# A Helical Minibinder on a PadR Family Regulator

The target is a PadR family transcriptional regulator from Blautia, and the sequence shown may be one domain of it.

Target sequence: MGEKTLRLDIISMIILKLLSGKEAYAYEIMQEMDQTFNGLLTIQRGTIYPALYRMEEEGLITGQKRLTGKRMERVYYHIEPKGYEELEKLSKKCLELTETLQFFLKQDQGFTSDMRNVK

Starting binder, 92 residues: DLLSFNSKYGPAIQVLIAILLQLIQLAIKKGYKDLADFLAYLLDKFVRAVREGNEEEVKRYAKIINEFFEDYEENDDDDEALRKIWRRLRRQ

In silico complex, binder last:
Amino acid sequence: MGEKTLRLDIISMIILKLLSGKEAYAYEIMQEMDQTFNGLLTIQRGTIYPALYRMEEEGLITGQKRLTGKRMERVYYHIEPKGYEELEKLSKKCLELTETLQFFLKQDQGFTSDMRNVK
Amino acid sequence: DLLSFNSKYGPAIQVLIAILLQLIQLAIKKGYKDLADFLAYLLDKFVRAVREGNEEEVKRYAKIINEFFEDYEENDDDDEALRKIWRRLRRQ
């Protein structure tokens, strides 16, 4: 079976960040992302829903069915304590990658010549 | 204005750079040296476009990076994902 040793947890980080401020259902999460990214980064429905499923399976978030004012059921997600821990880990990793980029940009050489010793 | 540009697109640019850096690290780890070199080249070009405030080029590279992200997220296997990204790159 294939291996996924480095999970790109960018989607998870974004979802957890949004949910750290409020509970939301999937459509609201996608709207918030679109507003945050100003159209430069668009994350597809085919990416969001599997991510929510995985995150709930991992105990980072919990979904609860609620009736809206129009008799529609929606699954509202909220972040769990484990999700806050994961958000902190992912945020730290993202900042470390940004610092690596800043180091790279201070040099006139390409990124590949600096990667031989990157932690 | 470079400051206004960074305010408008800053969050997305940071995420896109993080995506590329993680893909570069993974490509190196898995032995995809040609892919890692191309991704590093793209990162350099993207960052230069950002520093220059060249919105057209930033959007062009952002679209490419977003496609790589989708390729990676669609696959449960690192090697399959990286091979799909490489195939997309070679078609361009």

All structures and outcomes described here were computed; no assay has tested any of these designs for binding.

## Helix 4 beside T47

The first round tested the replacement E73I. In the starting design, the first template, E73 sat in the binder's helix 4 and made only slight contact with the target's K4 and T47. Binding to the target under E73I was predicted to be improved, and I73 was carried forward. The new side chain lay against the target's I11 and T47, and the backbone of residue 73 formed a hydrogen bond with R54. A likely reason is that an aliphatic side chain suited the neighborhood of I11 better than a charged one.

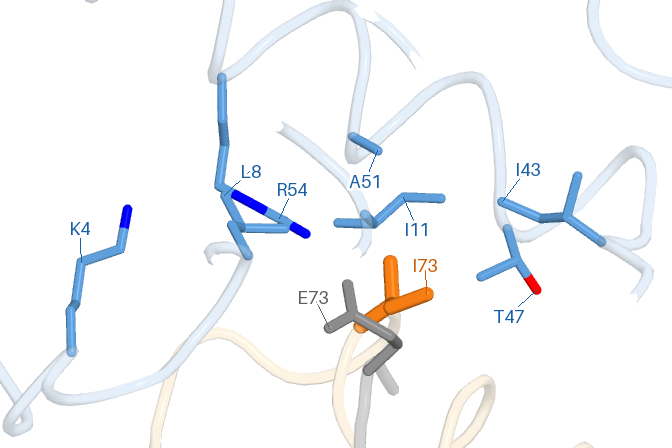
Close-up of E73I, with the old side chain in gray, the new one in orange and target residues, including I11, T47 and R54, in blue. Each close-up shows one of several predicted models, with close polar atoms joined by dashes; only those that persist from model to model count as bonds in the text.

The next round tested E74R, one position further along helix 4. E74 had only grazed the target's T47. As a variant of the template, E74R was predicted to be a stronger binder of the target, and R74 joined I73 in the template. The arginine formed a hydrogen bond with T47 and lay against it, while the neighboring I73 gained contact with A51. The acid at this position was perhaps a poor match for its surroundings.

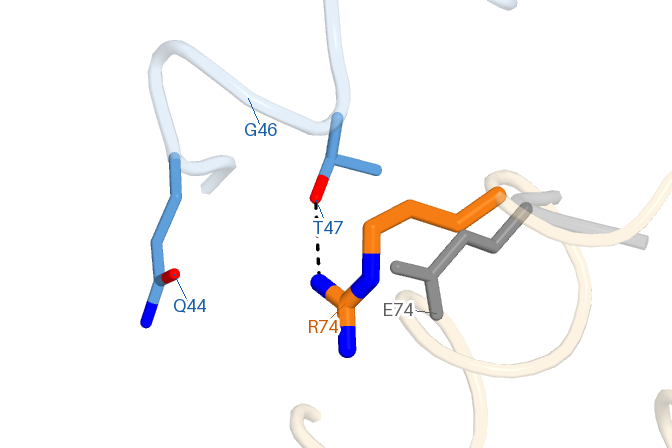
Close-up of E74R, with the target's Q44, G46 and T47.

Attention then moved to E70, also on helix 4, in the replacement E70D. The glutamate touched the target's I43, Q44 and T47, and its side chain formed hydrogen bonds with the backbone of Q44 and with T47. After E70D, the binder was predicted to show a loss in affinity relative to the template, so E70 was kept. The aspartate still formed hydrogen bonds with Q44 and T47 but no longer reached I43. Charge was unchanged, so the shorter side chain is the likely cause.

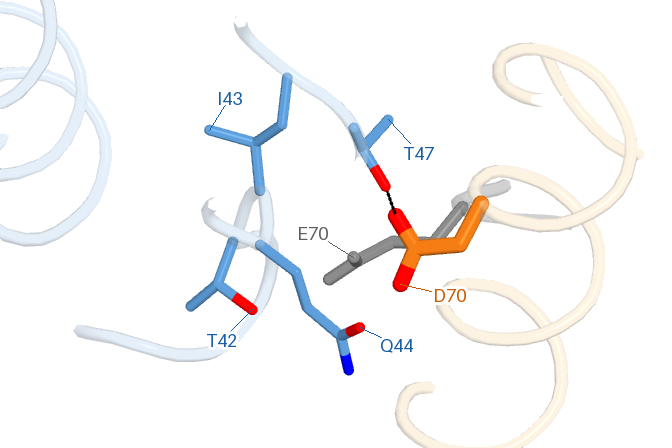
Close-up of E70D, with the target's T42, I43, Q44 and T47.

R74L returned to position 74, where the template's arginine held its hydrogen bond and close contact with T47. Binding to the target under R74L was predicted to be preserved, with no clear difference from the template, and R74 stayed. The leucine rested against the target's T47 and P50 without the hydrogen bond. Its nonpolar contact may have made up for that loss, which suggests that a positive charge was not essential here.

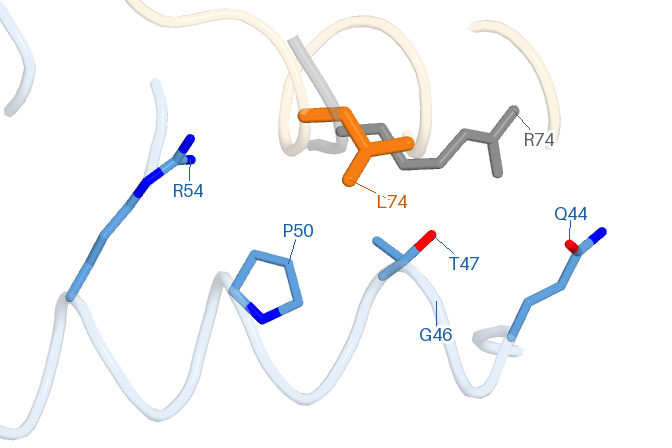
Close-up of R74L, with the target's Q44, G46, T47, P50 and R54.

## The helix 5 side

The following round tested A81G in helix 5. A81 made only slight contact with the target's R7. As a variant of the template, A81G was predicted to be a much weaker binder of the target, and the alanine was retained. G81 had no lasting contact with the target, and elsewhere N66 and F69 of the binder lost their contacts with the target's L41. The loss of so slight a contact does not explain so large a drop; glycine's greater flexibility within a helix may have contributed.

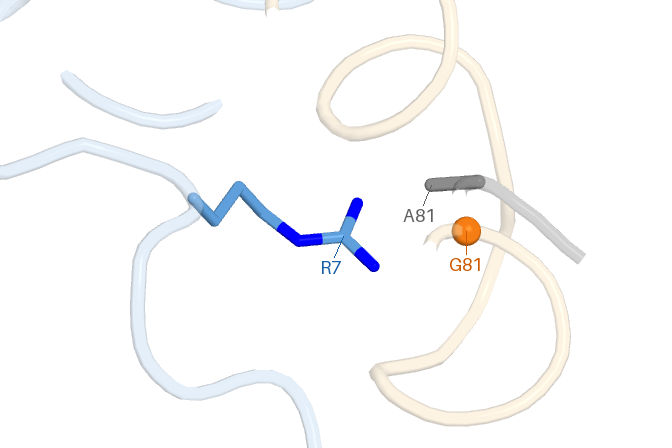
Close-up of A81G, with the target's R7.

## Between helices 2 and 4

The next round combined I19S, K59E, E70F and I73L. In the template, I19 on helix 2 met the target's I10, and K59 on helix 4 met L40. E70 held its contacts with I43, Q44 and T47, and I73 touched I11, T47 and A51. After these four replacements together, the binder was predicted to show a large loss in affinity relative to the template, which remained unchanged. The modelled complex was too uncertain for its contacts to be read, and the fault cannot be assigned to any one replacement.

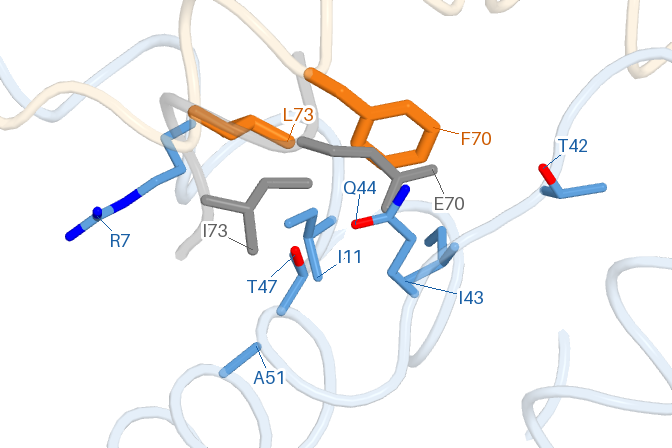
Close-up of E70F and I73L, with target residues including I11, I43, Q44, T47 and A51.

Another combined round brought V58R, E70A, Y72N and D76M. V58 lightly touched the target's L40, and D76 lightly touched R7 and R54. E70 kept its hydrogen bonds to Q44 and T47, while Y72 lay against R7 and bonded with it through both its backbone and its side chain. Binding to the target under this set was predicted to be severely impaired, and none of it was kept. The binder settled differently: A70 retained only a backbone hydrogen bond, to R7, and N72 lost steady contact. K8 also lost its backbone hydrogen bond to N38. The removal of polar side chains at 70 and 72 may have mattered, but the set does not separate them from the other two.

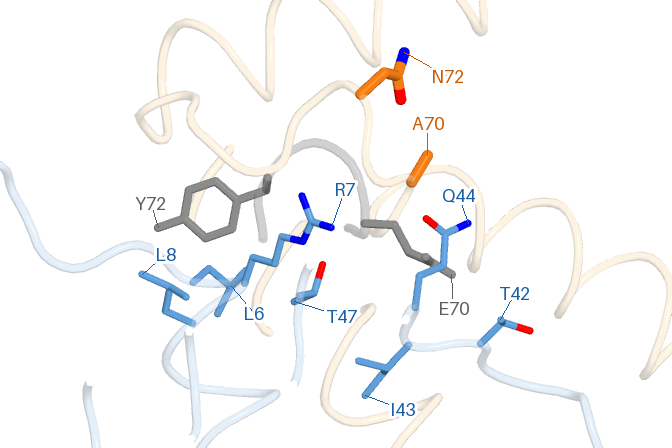
Close-up of E70A and Y72N, with target residues including R7, I43, Q44 and T47.

A12M was then tested alone. A12, on helix 2, rested against the target's F37 and L40. As a variant of the template, A12M was predicted to be a far weaker binder of the target, and A12 stayed. No dependable arrangement emerged from the model, so the new contacts are unknown. The longer methionine was probably too large for the space that alanine had filled.

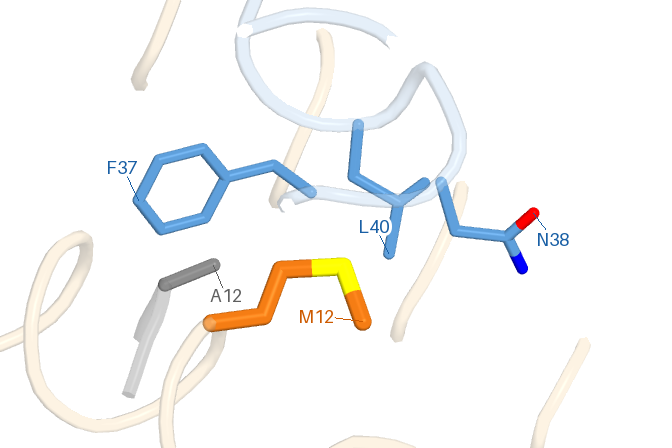
Close-up of A12M, with the target's F37, N38 and L40.

## The helix 1 end and neighboring positions

L3D changed a helix 1 residue that had no steady contact with the target. After L3D, the binder was predicted to show approximate parity in affinity with the template, and L3 was retained. D3 likewise had no steady target contact, although I73 lost its contact with A51. Distance from the target probably explains why even a change from nonpolar to charged had little effect.

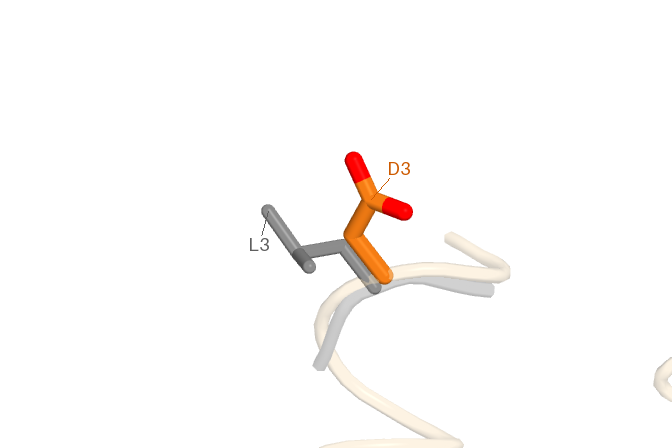
Close-up of L3D, with the old binder laid onto the new pose and no target residue near enough to be drawn.

The next round combined Y9Q, I13L, Q22K and F69V. Y9 touched the target's N38 and L40, and I13 lightly touched L40. Q22 formed a hydrogen bond with the target's D9 and met I10, while F69 lay against I10, I11 and L41. Binding to the target under this set was predicted to be strongly impaired, and the template did not change. K22 gained a salt bridge with D9, but Q9 kept only L40, and V69 touched L8 and I11 while losing I10 and L41. Smaller nonpolar contact at 69 may have contributed, though the four effects cannot be separated.

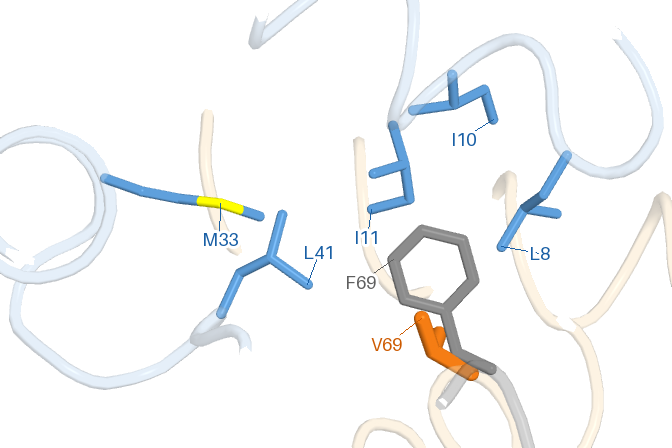
Close-up of F69V, with the target's L8, I10, I11, M33 and L41.

R51S followed, on helix 3. R51 had rested against the target's F111. As a variant of the template, R51S was predicted to be a roughly equally effective binder of the target, and the arginine remained. S51 made no steady contact with the target. The lost contact with F111 therefore seems to have contributed little in this arrangement.

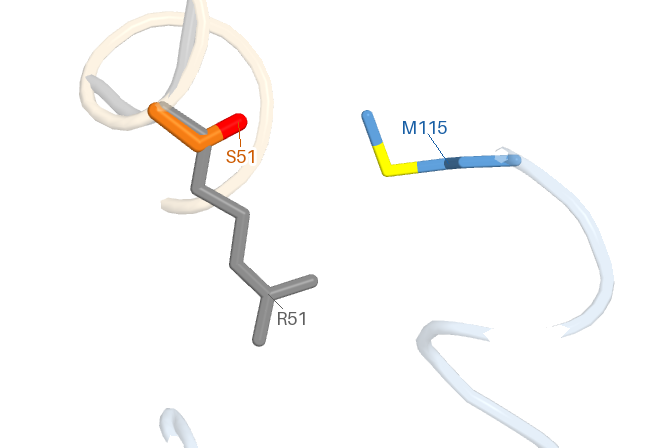
Close-up of R51S, with the old binder laid onto the new pose and the target's M115.

A further round joined A12P, L16V, F69Y and I73R. A12 met the target's F37 and L40, and L16 also met L40. F69 touched I10, I11 and L41, and I73 touched I11, T47 and A51. After these replacements, the binder was predicted to show a large loss in affinity relative to the template, which was left as it was. The model offered no trustworthy contacts. Tyrosine and arginine would have brought polar groups to largely nonpolar surroundings, a possible contribution that the combination cannot isolate.

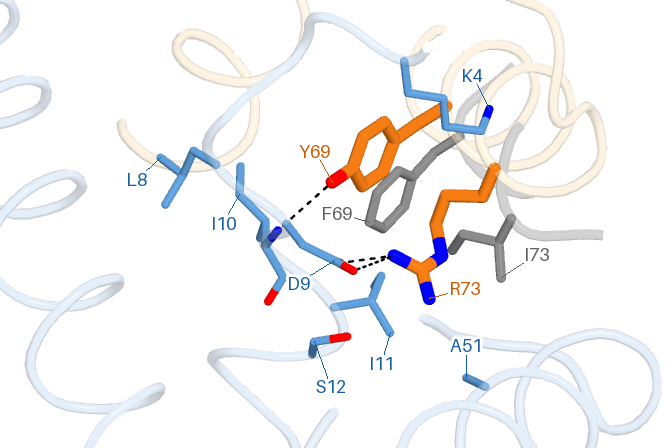
Close-up of I73R and F69Y, with target residues including I10, I11 and A51.

L3Q, A18S, V47L and V50R were tested together next. L3 and V50 had no steady target contact, A18 lightly touched the target's I10 and L97, and V47 lightly touched F104. Binding to the target under this set was predicted to be greatly impaired, so none of the four was adopted. S18 kept the same light contacts, L47 reached L105, and R50 came near L105. R74 gained a hydrogen bond to Q44, while I73 lost A51. These contacts do not explain the size of the drop.

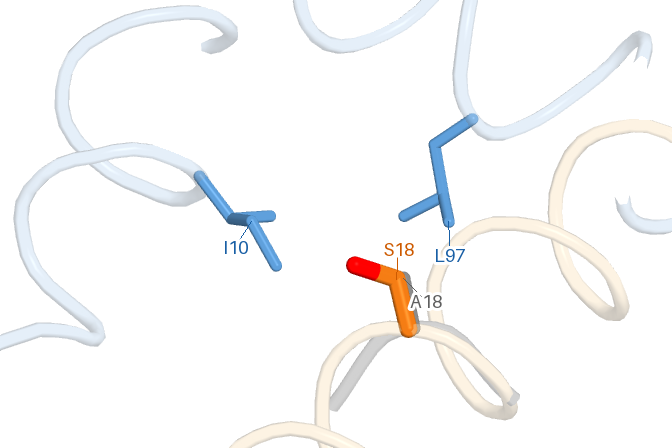
Close-up of A18S, with the target's I10 and L97.

L2E changed another helix 1 residue without steady target contact. As a variant of the template, L2E was predicted to be an about equally effective binder of the target, and L2 was kept. E2 also had no steady contact. As at position 3, distance from the target is the likely reason that the new charge mattered little.

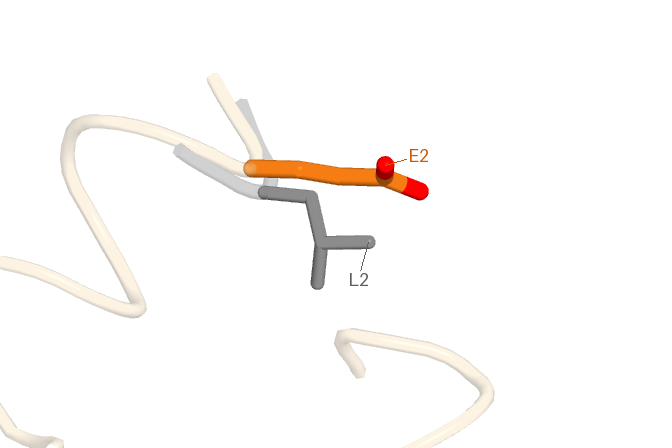
Close-up of L2E, with the old binder laid onto the new pose and no target residue near enough to be drawn.

## Position 74 and the face of helix 2

R74Y revisited the arginine that bonded with T47 and lay against it. After R74Y, the binder was predicted to show a large loss in affinity relative to the template, and R74 stayed. Y74 kept a hydrogen bond to T47, but the binder shifted, and E70 lost both its contact with I43 and its hydrogen bond to the backbone of Q44. The bulky aromatic ring may have disturbed its neighbors.

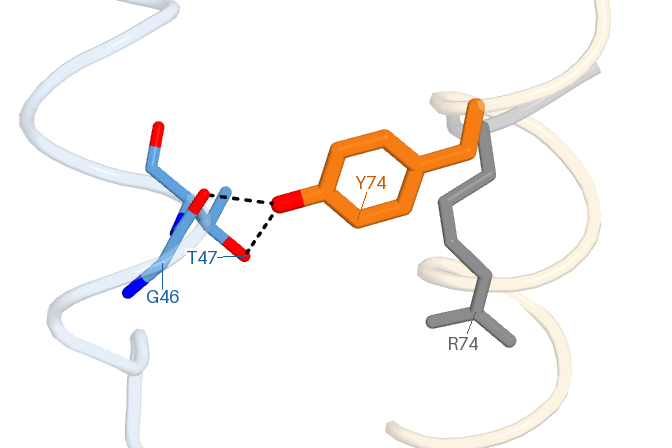
Close-up of R74Y, with the old binder laid onto the new pose and the target's G46 and T47.

The next round combined D1S, Q14P, V15I and A18L. D1 had no steady target contact. On helix 2, Q14 lightly touched the target's L101 and Q102, V15 met F37 and L41, and A18 lightly touched I10 and L97. Binding to the target under this set was predicted to be improved, and all four replacements entered the template. The binder shifted, P14 met T98, I15 added I10 to its contacts with F37 and L41, and L18 rested against L97 and L101. Greater nonpolar contact along helix 2 is a plausible reason, but no single replacement can claim the gain.

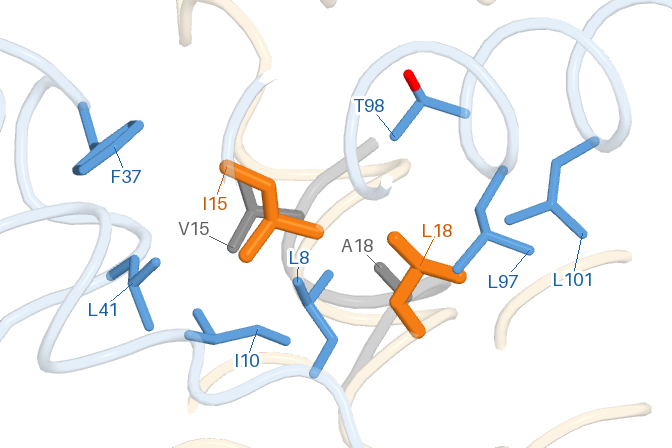
Close-up of V15I and A18L, with target residues including I10, F37, L41, L97 and L101.

## Size and charge on helix 4

I73W tested a much larger side chain at position 73. I73 touched the target's I11, T47 and A51, and its backbone bonded with R54. As a variant of the template, I73W was predicted to be a far weaker binder of the target, and I73 was retained. W73 kept I11 but lost its contacts with T47 and A51 and the backbone hydrogen bond to R54. The tryptophan was probably too bulky for this site.

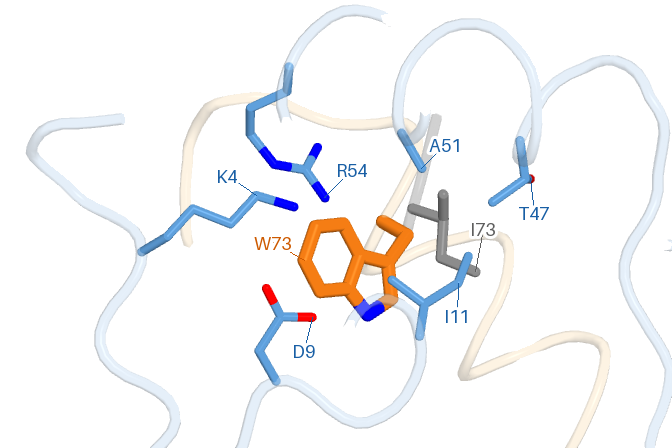
Close-up of I73W, with target residues including I11, T47, A51 and R54.

E70Q exchanged the glutamate for its uncharged counterpart. E70 touched I43, Q44 and T47, with side-chain hydrogen bonds to the backbone of Q44 and to T47. After E70Q, the binder was predicted to show a large loss in affinity relative to the template, and E70 stayed. Q70 kept both bonds and added one to the backbone of T42, yet it lost contact with I43 as the binder shifted. Hydrogen bonds alone do not account for the result; the lost negative charge may matter.

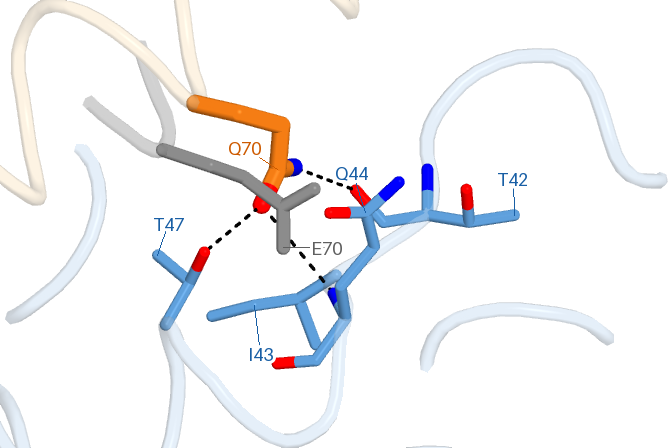
Close-up of E70Q, with the target's T42, I43, Q44 and T47.

The round after that combined K8N, A12W, K30L and E70M. The backbone of K8 bonded with the target's N38, A12 met F37 and L40, K30 lightly touched E3, and E70 held its contacts with I43, Q44 and T47. Binding to the target under this set was predicted to be profoundly impaired, and the template stood. The model gave no reliable contacts. Tryptophan may have been too large at position 12, but the combination leaves each contribution unresolved.

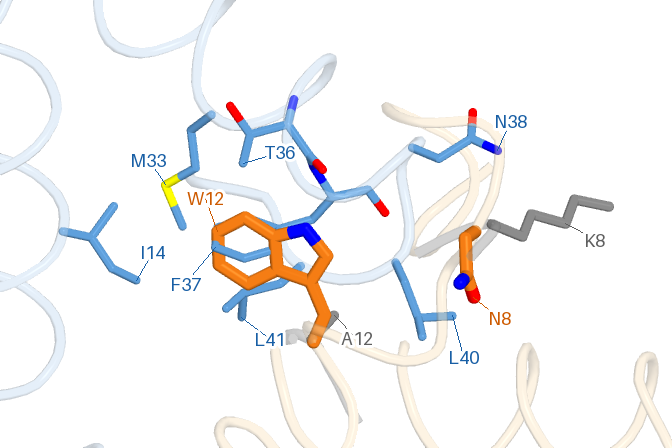
Close-up of A12W and K8N, with the variant laid onto the earlier design's pose and target residues including F37, N38 and L40.

## The completed interface

The best design overall carried E73I, E74R, D1S, Q14P, V15I and A18L, and was predicted to bind far more strongly than the starting binder.

Final binder: SLLSFNSKYGPAIPILILILLQLIQLAIKKGYKDLADFLAYLLDKFVRAVREGNEEEVKRYAKIINEFFEDYIRNDDDDEALRKIWRRLRRQ

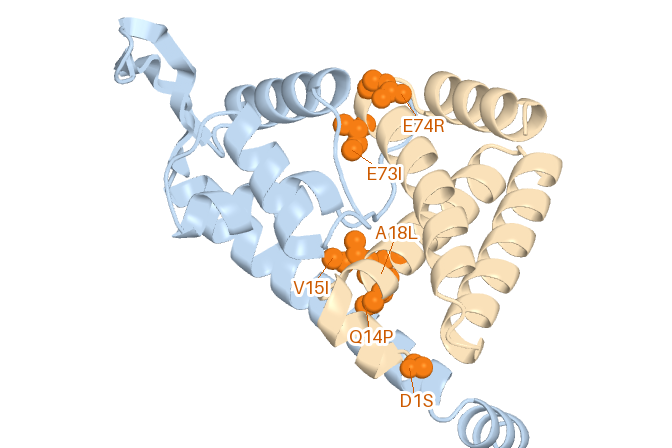
The whole final complex, with the target in pale blue, the binder in pale orange and the side chains that differ from the start as orange spheres.

## What this target wants from a binder

The predictions favor a nonpolar helix 2 set against the target's I10, F37, L40, L41, L97 and L101. Position 12 should stay small: methionine alone brought a large predicted loss, and proline and tryptophan appeared only in combinations that failed. Isoleucine at 15 and leucine at 18 fit this surface well, although their benefit was never separated from that of P14 and S1.

On helix 4, position 73 calls for a mid-sized aliphatic side chain. Isoleucine was favored over glutamate and tryptophan in single replacements, while leucine and arginine were seen only in failed combinations. Position 70 calls for glutamate, whose length and charge both appear to matter beside I43, Q44 and T47. Aspartate and glutamine each did worse alone; alanine, phenylalanine and methionine did so only in company. At 74, arginine and leucine were predicted to be about equal, arginine was preferred to glutamate, and tyrosine is best avoided. F69 supplies broad contact with I10, I11 and L41, but its replacements were never tested alone.

Alanine is favored over glycine at 81, though the contacts do not show why. Positions 2, 3 and 51 tolerated single replacements in an earlier template. That freedom may not extend to the final design, where L2 and R51 both touch the target's L105.